An arginine on a loop, with a second arginine beside it, marks one edge of the site on this target, a DUF3892 domain-containing protein from Aquabacterium sp. Nearby lie hydrophobic strand residues and proline-bearing loops. The binder is a 63-residue minibinder with two helices. Every structure and outcome here is computed, and none has been checked by experiment.

Target sequence: MSSYLVTEVSWSTHKSRVERIKWAPIAAPINGTVFDGELQVADVNDALAALARGDDVYARRYVDDPQVTPTRLRRVVNKQGHEVLESAEPSHPLTDLPEF

Starting binder: SMTFREAYREFQRNMRELRKQAGKMSPEKVRFGEDVIHIQYQQMLERIERERRRRSKGGSSSS

The two are predicted to dock like this:
């Protein structure tokens, strides 16, 4: 099982779905000084595939607060039948992430 | 096996270690490291919670 961190998103027209992400793998177990991977631009389907494999995908913290943790993301099917990436926490939606 | 207190101490240790190195890192690398440390902490808490629930439901109460 692997874990990934998404830091920025790029949306489709009218923000109907995330199309691209900036993300990096993170180590498990993680040492305090070990920060695995470089941020890479990827198609959203890479994150959807990771979730389908049982890997964890997280979104960056909404605020700089030690009580707020990165939010898990999930795979859902929208009204058009397409798989999309969505926050598992409604209070911390993907629209909160910076766009690129 | 890990307790909530131990998880919090590990989180604090990791943040202190990151802060010691922050002067030699770009702001983006520091921010990434902080996110990773928070994820690790969340994963530890989730593991502890799963173990607590397993013990109260099946491991210790009746069987």

The binder's second helix lies across the site and supplies most of the contacts. Each trial alters the parent sequence, meaning the best design so far. Substituted residues always belong to the binder, and the residues they touch belong to the target.

## Trial 1: E28D

E28, on the second helix, has no lasting contact with the target. Is binding predicted to be tighter or looser after E28D? Looser. The shorter aspartate forms a salt bridge with target R60, so the contacts do not explain the decline.

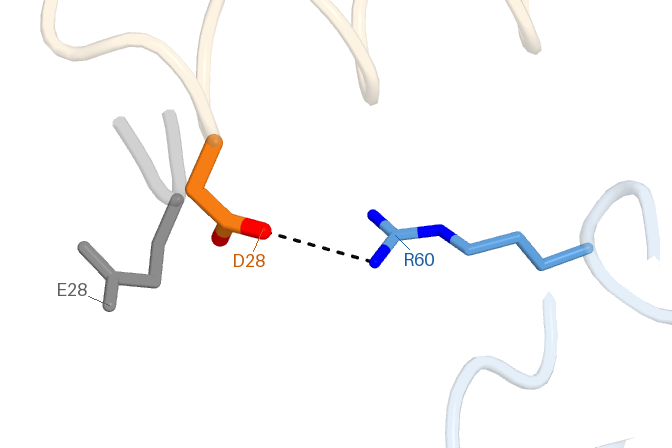
E28D near R60, with the old side chain in gray, the new one in orange and the target in blue. Dashes in these pictures mark polar contacts in a single prediction; the text goes by what most predictions agree on, which may be fewer bonds.

## Trial 2: D35Q

D35, further along that helix, rests against target L5 and R60 and forms salt bridges with R60 and R61. Which way does predicted affinity move with D35Q? Sharply downward. The variant has no reliable bound pose, probably because a neutral amide cannot replace a negative charge beside two arginines.

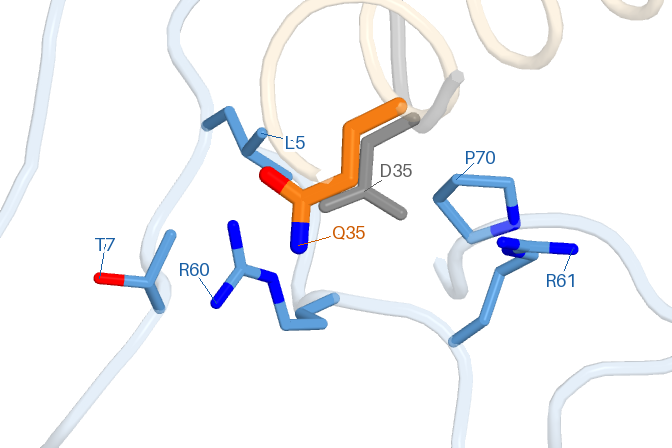
D35Q overlaid on the parent's pose, near L5, R60 and R61.

## Trial 3: R31E and I39E

Binder R31 leans on R60, close to the like charges of R60 and R61. I39, in the middle of the second helix, packs against target I26, Y58 and P70. Is modelled binding gained or reduced with R31E and I39E? Greatly reduced, and the binder's placement becomes uncertain. Burying a charge at 39 could outweigh any relief of repulsion at 31, though the two effects are not separated.

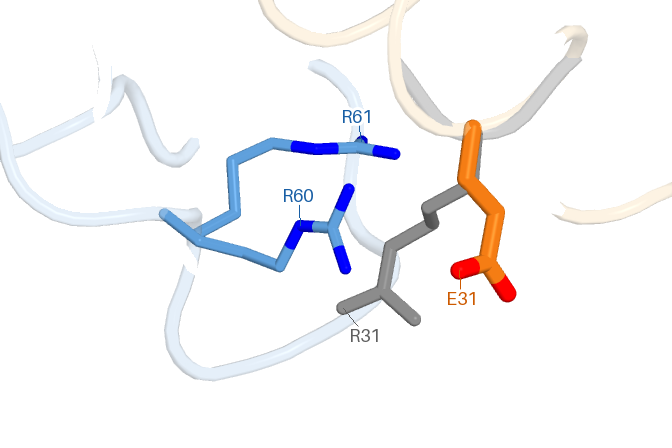
R31E overlaid on the parent's pose, beside R60 and R61.

## Trial 4: K29L and F32L

Early in the second helix, K29 makes no steady contact, while F32 sits against target L5, A24 and F35. Would K29L with F32L be a predicted gain or loss? A loss. L29 only grazes F35, and L32 keeps F35 but gives up L5 and A24. Leucine may lack the reach to cover these strand residues, although K29L could also contribute.

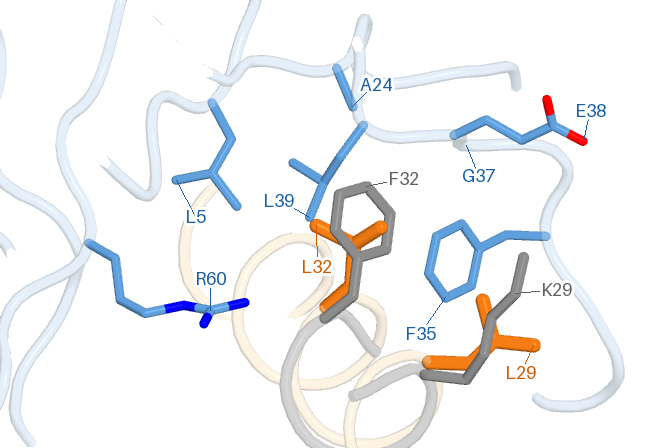
K29L and F32L, with L5, A24 and F35.

## Trial 5: R13Q and F32M

R13, on the first helix, stays clear of the target, and F32 again starts on L5, A24 and F35. Do R13Q and F32M help or hurt predicted binding? They help, and both enter the parent sequence.

M32 packs against target L5 and L39, while Q13 makes no regular contact. Binder M25 also picks up target V34, and binder V36 picks up F35. Flexible methionine may fit this hydrophobic patch better than a rigid ring, but neither substitution is tested alone.

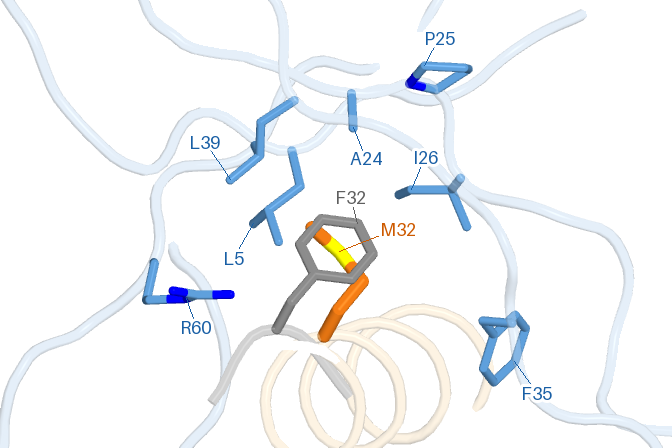
F32M among L5, A24, F35 and L39.

## Trial 6: V36A and Q40H

Binder V36 lies against target I26 and F35, and Q40, one turn on, meets P29. Do V36A and Q40H undermine the parent's modelled binding? Yes, severely. No dependable pose emerges. Alanine may leave a hydrophobic gap, or histidine may fit poorly against the loop; this pair cannot tell us which.

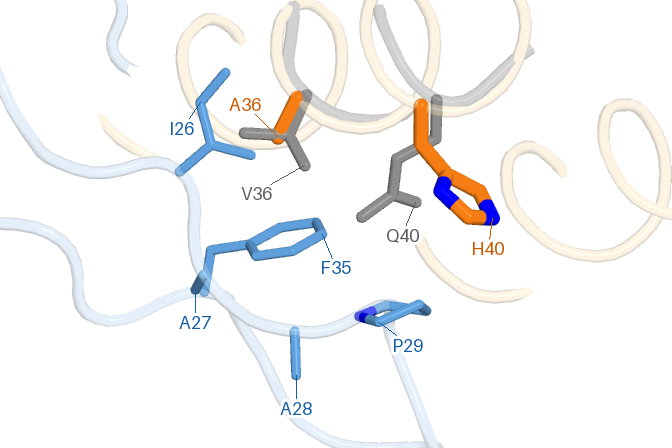
V36A and Q40H overlaid on the parent's pose, near I26, P29 and F35.

## Trial 7: E28D and Q42M

E28 has no steady partner, and Q42, later in the second helix, brushes target Y58, T69, P70 and R72. Is predicted binding tighter or looser after E28D and Q42M? Much looser.

M42 settles on T69, and D28 skims L39 and R60. Binder H38 gains P66 and P70, but binder E34 approaches the like charge of target D64, and M25 loses V34. That rearrangement may be costly, and E28D has already fared poorly alone.

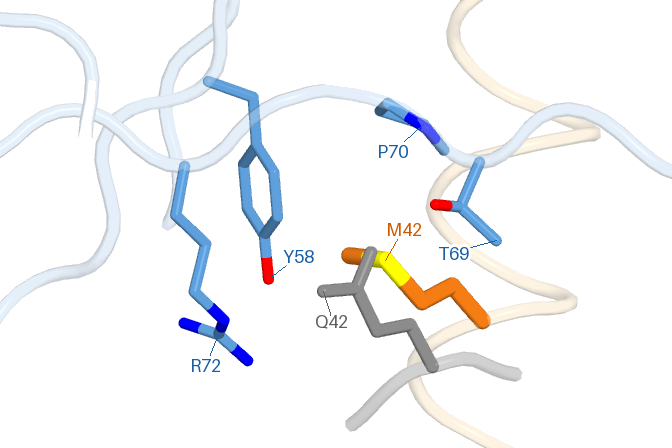
Q42M with Y58, T69, P70 and R72.

## Trial 8: H38M

Binder H38 lies along the target loop of Q67, V68 and T69, hydrogen-bonding to the V68 backbone. Where does computed affinity go with H38M? Far down. Methionine packs against R61 and P70 instead, and M25 loses V34. The loop's exposed backbone seems to need a polar partner, which methionine cannot supply.

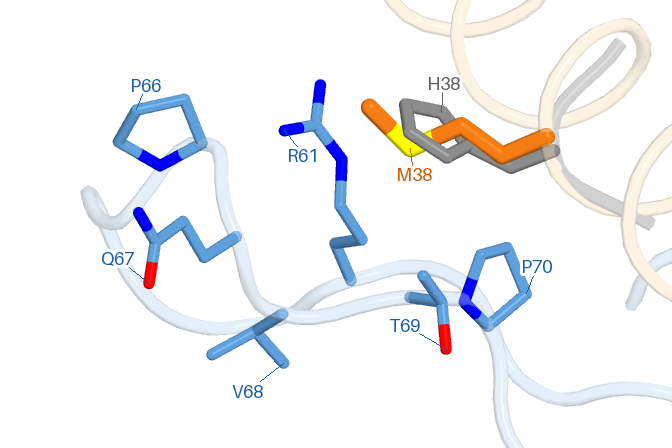
H38M beside R61 and the loop from P66 to P70.

## Trial 9: Q21V and E28D

Q21, on the first helix, hydrogen-bonds to the backbone of target G32 and rests on V34. E28 has no regular contact. Is predicted binding gained or reduced with Q21V and E28D? Heavily reduced, with no trustworthy pose. Valine's side chain cannot make that hydrogen bond, a plausible cost, although E28D clouds the attribution.

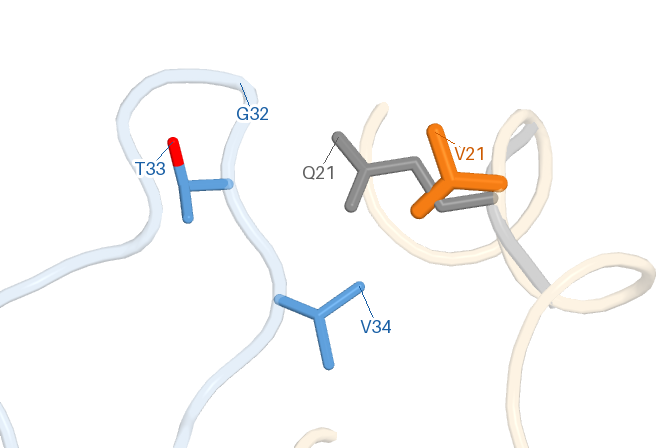
Q21V overlaid on the parent's pose, near G32, T33 and V34.

## Trial 10: E28D and S56A

Neither E28 nor S56, near the far end of the second helix, holds on to the target. Would E28D with S56A be a gain or a loss in modelled binding? A loss. Neither new side chain makes a lasting contact, so the interface offers no explanation. Aspartate's weaker preference for helices is one possibility, consistent with every trial containing E28D.

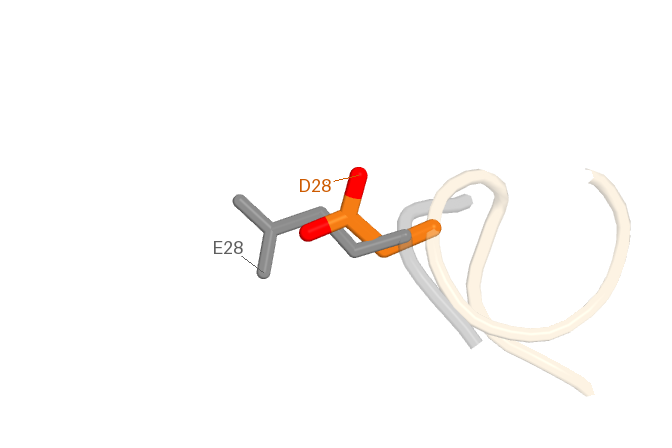
E28D, with no target residue close enough to be drawn.

## Trial 11: V36A

The parent's V36 packs against target I26 and F35. Does V36A alone help or hurt predicted binding? It hurts badly, and the binder finds no convincing pose. This substitution is therefore enough to account for trial 6. Valine's two methyl groups probably fill space that alanine leaves empty.

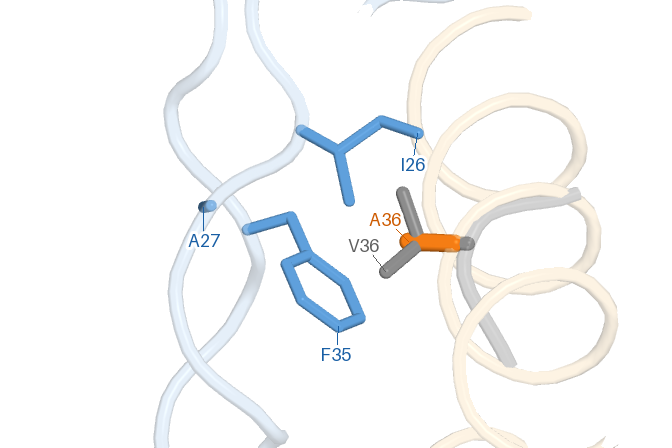
V36A overlaid on the parent's pose, with I26, A27 and F35.

## Trial 12: E17P and H38L

E17, on the first helix, just reaches target G32, while H38 lines Q67 to T69 and bonds to the V68 backbone. Do E17P and H38L undermine the parent's predicted binding? Yes, by a wide margin.

P17 grazes N31 and G32, and L38 turns to R61 and P70, as methionine did. Binder E34 and D35 gain salt bridges with R61, but R31 loses its packing on R60, and D35 its salt bridge there. The missing backbone bond and a proline inside a helix are both plausible causes.

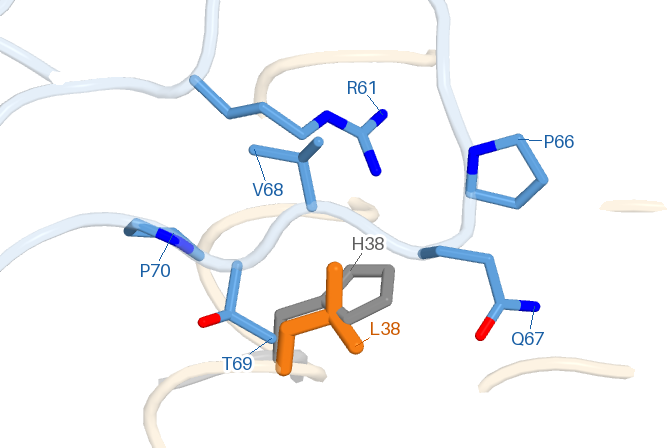
H38L beside R61 and the loop from P66 to P70.

## Trial 13: Q21V

Q21 bonds to the target's G32 backbone and touches V34. Is binding expected to be tighter or looser after Q21V alone? Far looser. The pose is unreliable even without E28D, suggesting that this loop calls for a long polar side chain, which short, branched valine cannot imitate.

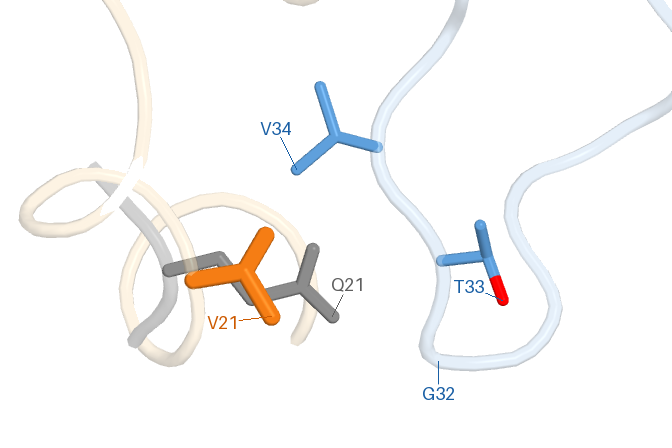
Q21V overlaid on the parent's pose, facing G32, T33 and V34.

## Trial 14: Q21A and H38E

Q21 and H38 each hydrogen-bond to target backbone, at G32 and V68 respectively. Which direction does predicted affinity take with Q21A and H38E? Steeply downward, leaving no credible pose. Alanine has no polar group, and charged glutamate cannot donate a hydrogen bond as histidine can, so either change might be responsible.

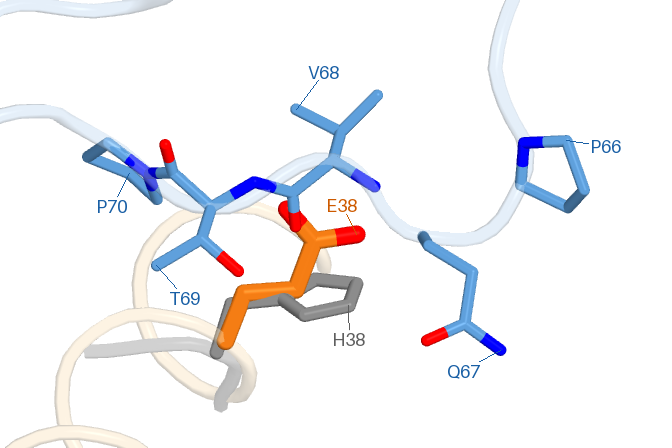
H38E overlaid on the parent's pose, along P66 to P70.

## Trial 15: Q40H

Binder Q40 rests on P29 in a target loop. Is modelled binding gained or reduced with Q40H alone? Gained, and H40 joins the parent sequence.

Histidine covers both A28 and P29, its flat ring probably suiting these small nonpolar surfaces. Binder N14 and V36 also reach P29, and M32 reaches target D36, though M25 loses V34 and V36 loses F35. In trial 6, V36A apparently masked a useful substitution.

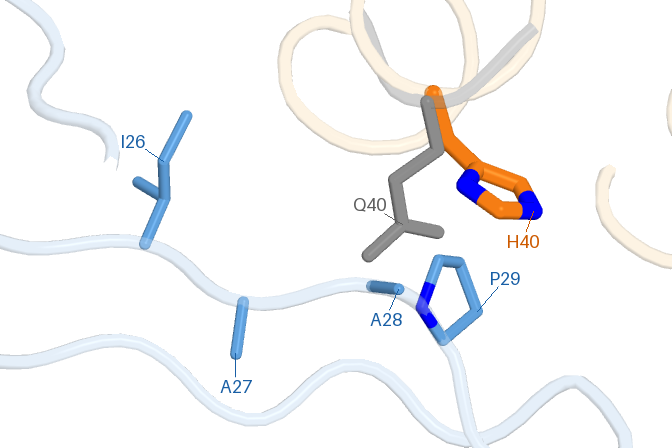
Q40H against I26, A27, A28 and P29.

## Trial 16: I39R

Binder I39 nestles among target I26, Y58 and P70. Would I39R be a predicted gain or loss? A large loss, with no well-defined pose. Both charges tried here, glutamate in company and arginine alone, fare badly, which suggests that this hollow needs a nonpolar occupant.

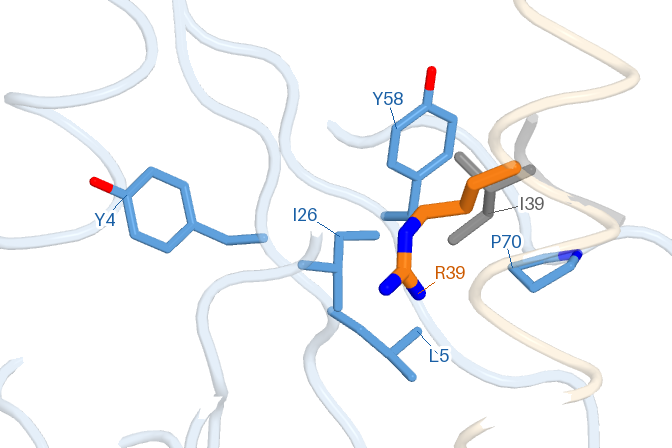
I39R overlaid on the parent's pose, among L5, I26, Y58 and P70.

## Trial 17: H38Q and H40R

H38 now bonds to the backbones of target P66 and V68 while lying along Q67 to T69, and H40 covers A28 and P29. Do H38Q and H40R help or hurt computed binding? They hurt.

Q38 keeps the P66 bond, and bonds to and packs against T69, but loses Q67 and V68. R40 only skims A27 to P29. Binder N14, E17 and M32 lose P29, G32 and D36 respectively. Glutamine seems a partial stand-in for histidine, and arginine a poor cover for the loop, but their shares of the decline are unknown.

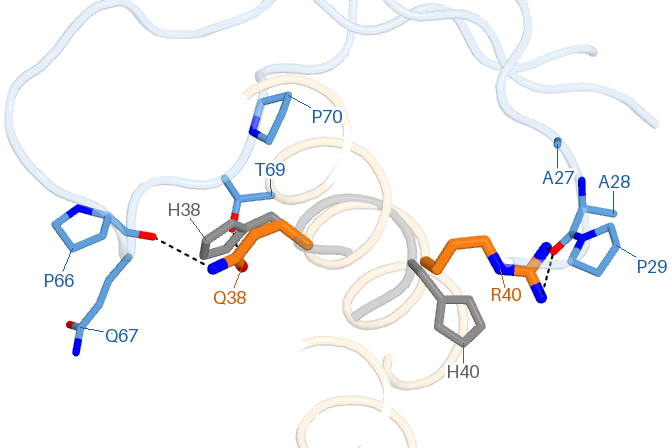
H38Q and H40R, with A27 to P29, P66, Q67 and T69.

## Trial 18: R31Y

Binder R31 packs against target R60 despite their shared charge. Does R31Y undermine the parent's predicted binding? Yes. Tyrosine hardly reaches R60, while binder V36 loses P29 and H38 loses its packing on V68. Arginines can stack against each other, and that contact may be worth more than removing the repulsion.

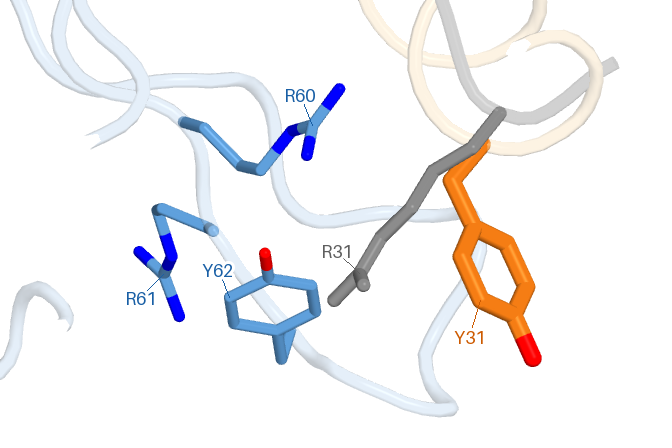
R31Y near R60, R61 and Y62.

## What this target asks of a binder

The best design carries R13Q, F32M and Q40H. Its modelled interface is confident, and it is predicted to bind far better than the starting design.

Final binder: SMTFREAYREFQQNMRELRKQAGKMSPEKVRMGEDVIHIHYQQMLERIERERRRRSKGGSSSS

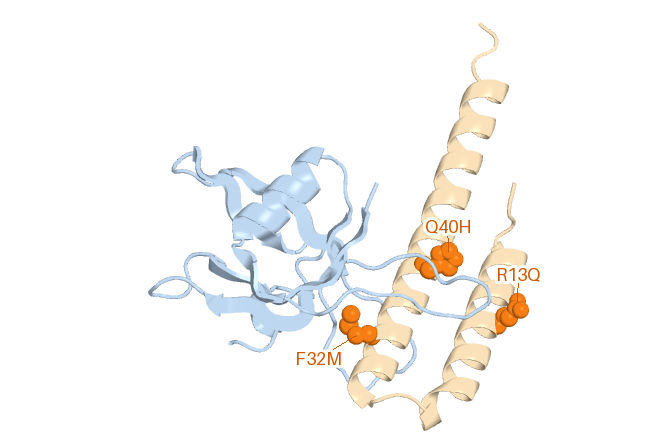
The final complex, with the target in pale blue, the binder in pale orange and the side chains that differ from the start as orange spheres.

The predictions favor a hydrophobic stripe on the second helix: methionine at 32 against target L5, valine at 36 against I26, P29 and V34, and isoleucine at 39 among I26, Y58 and P70. They also favor aspartate at 35 paired with target R60, with arginine at 31 alongside. Histidine suits position 38, where it bonds to loop backbone, and position 40, where it covers A28 and P29.

Glutamine at 21 appears worth keeping, although binder N14 makes the hydrogen bond to target G32 in the final model. Binder Q43, bonding to S3 and Y58, and E46, paired with R72, persist from the start but are never varied.

The predictions argue against neutralizing 35, shrinking 36, charging 39, shortening E28 to aspartate, and placing nonpolar side chains at 21 or 38.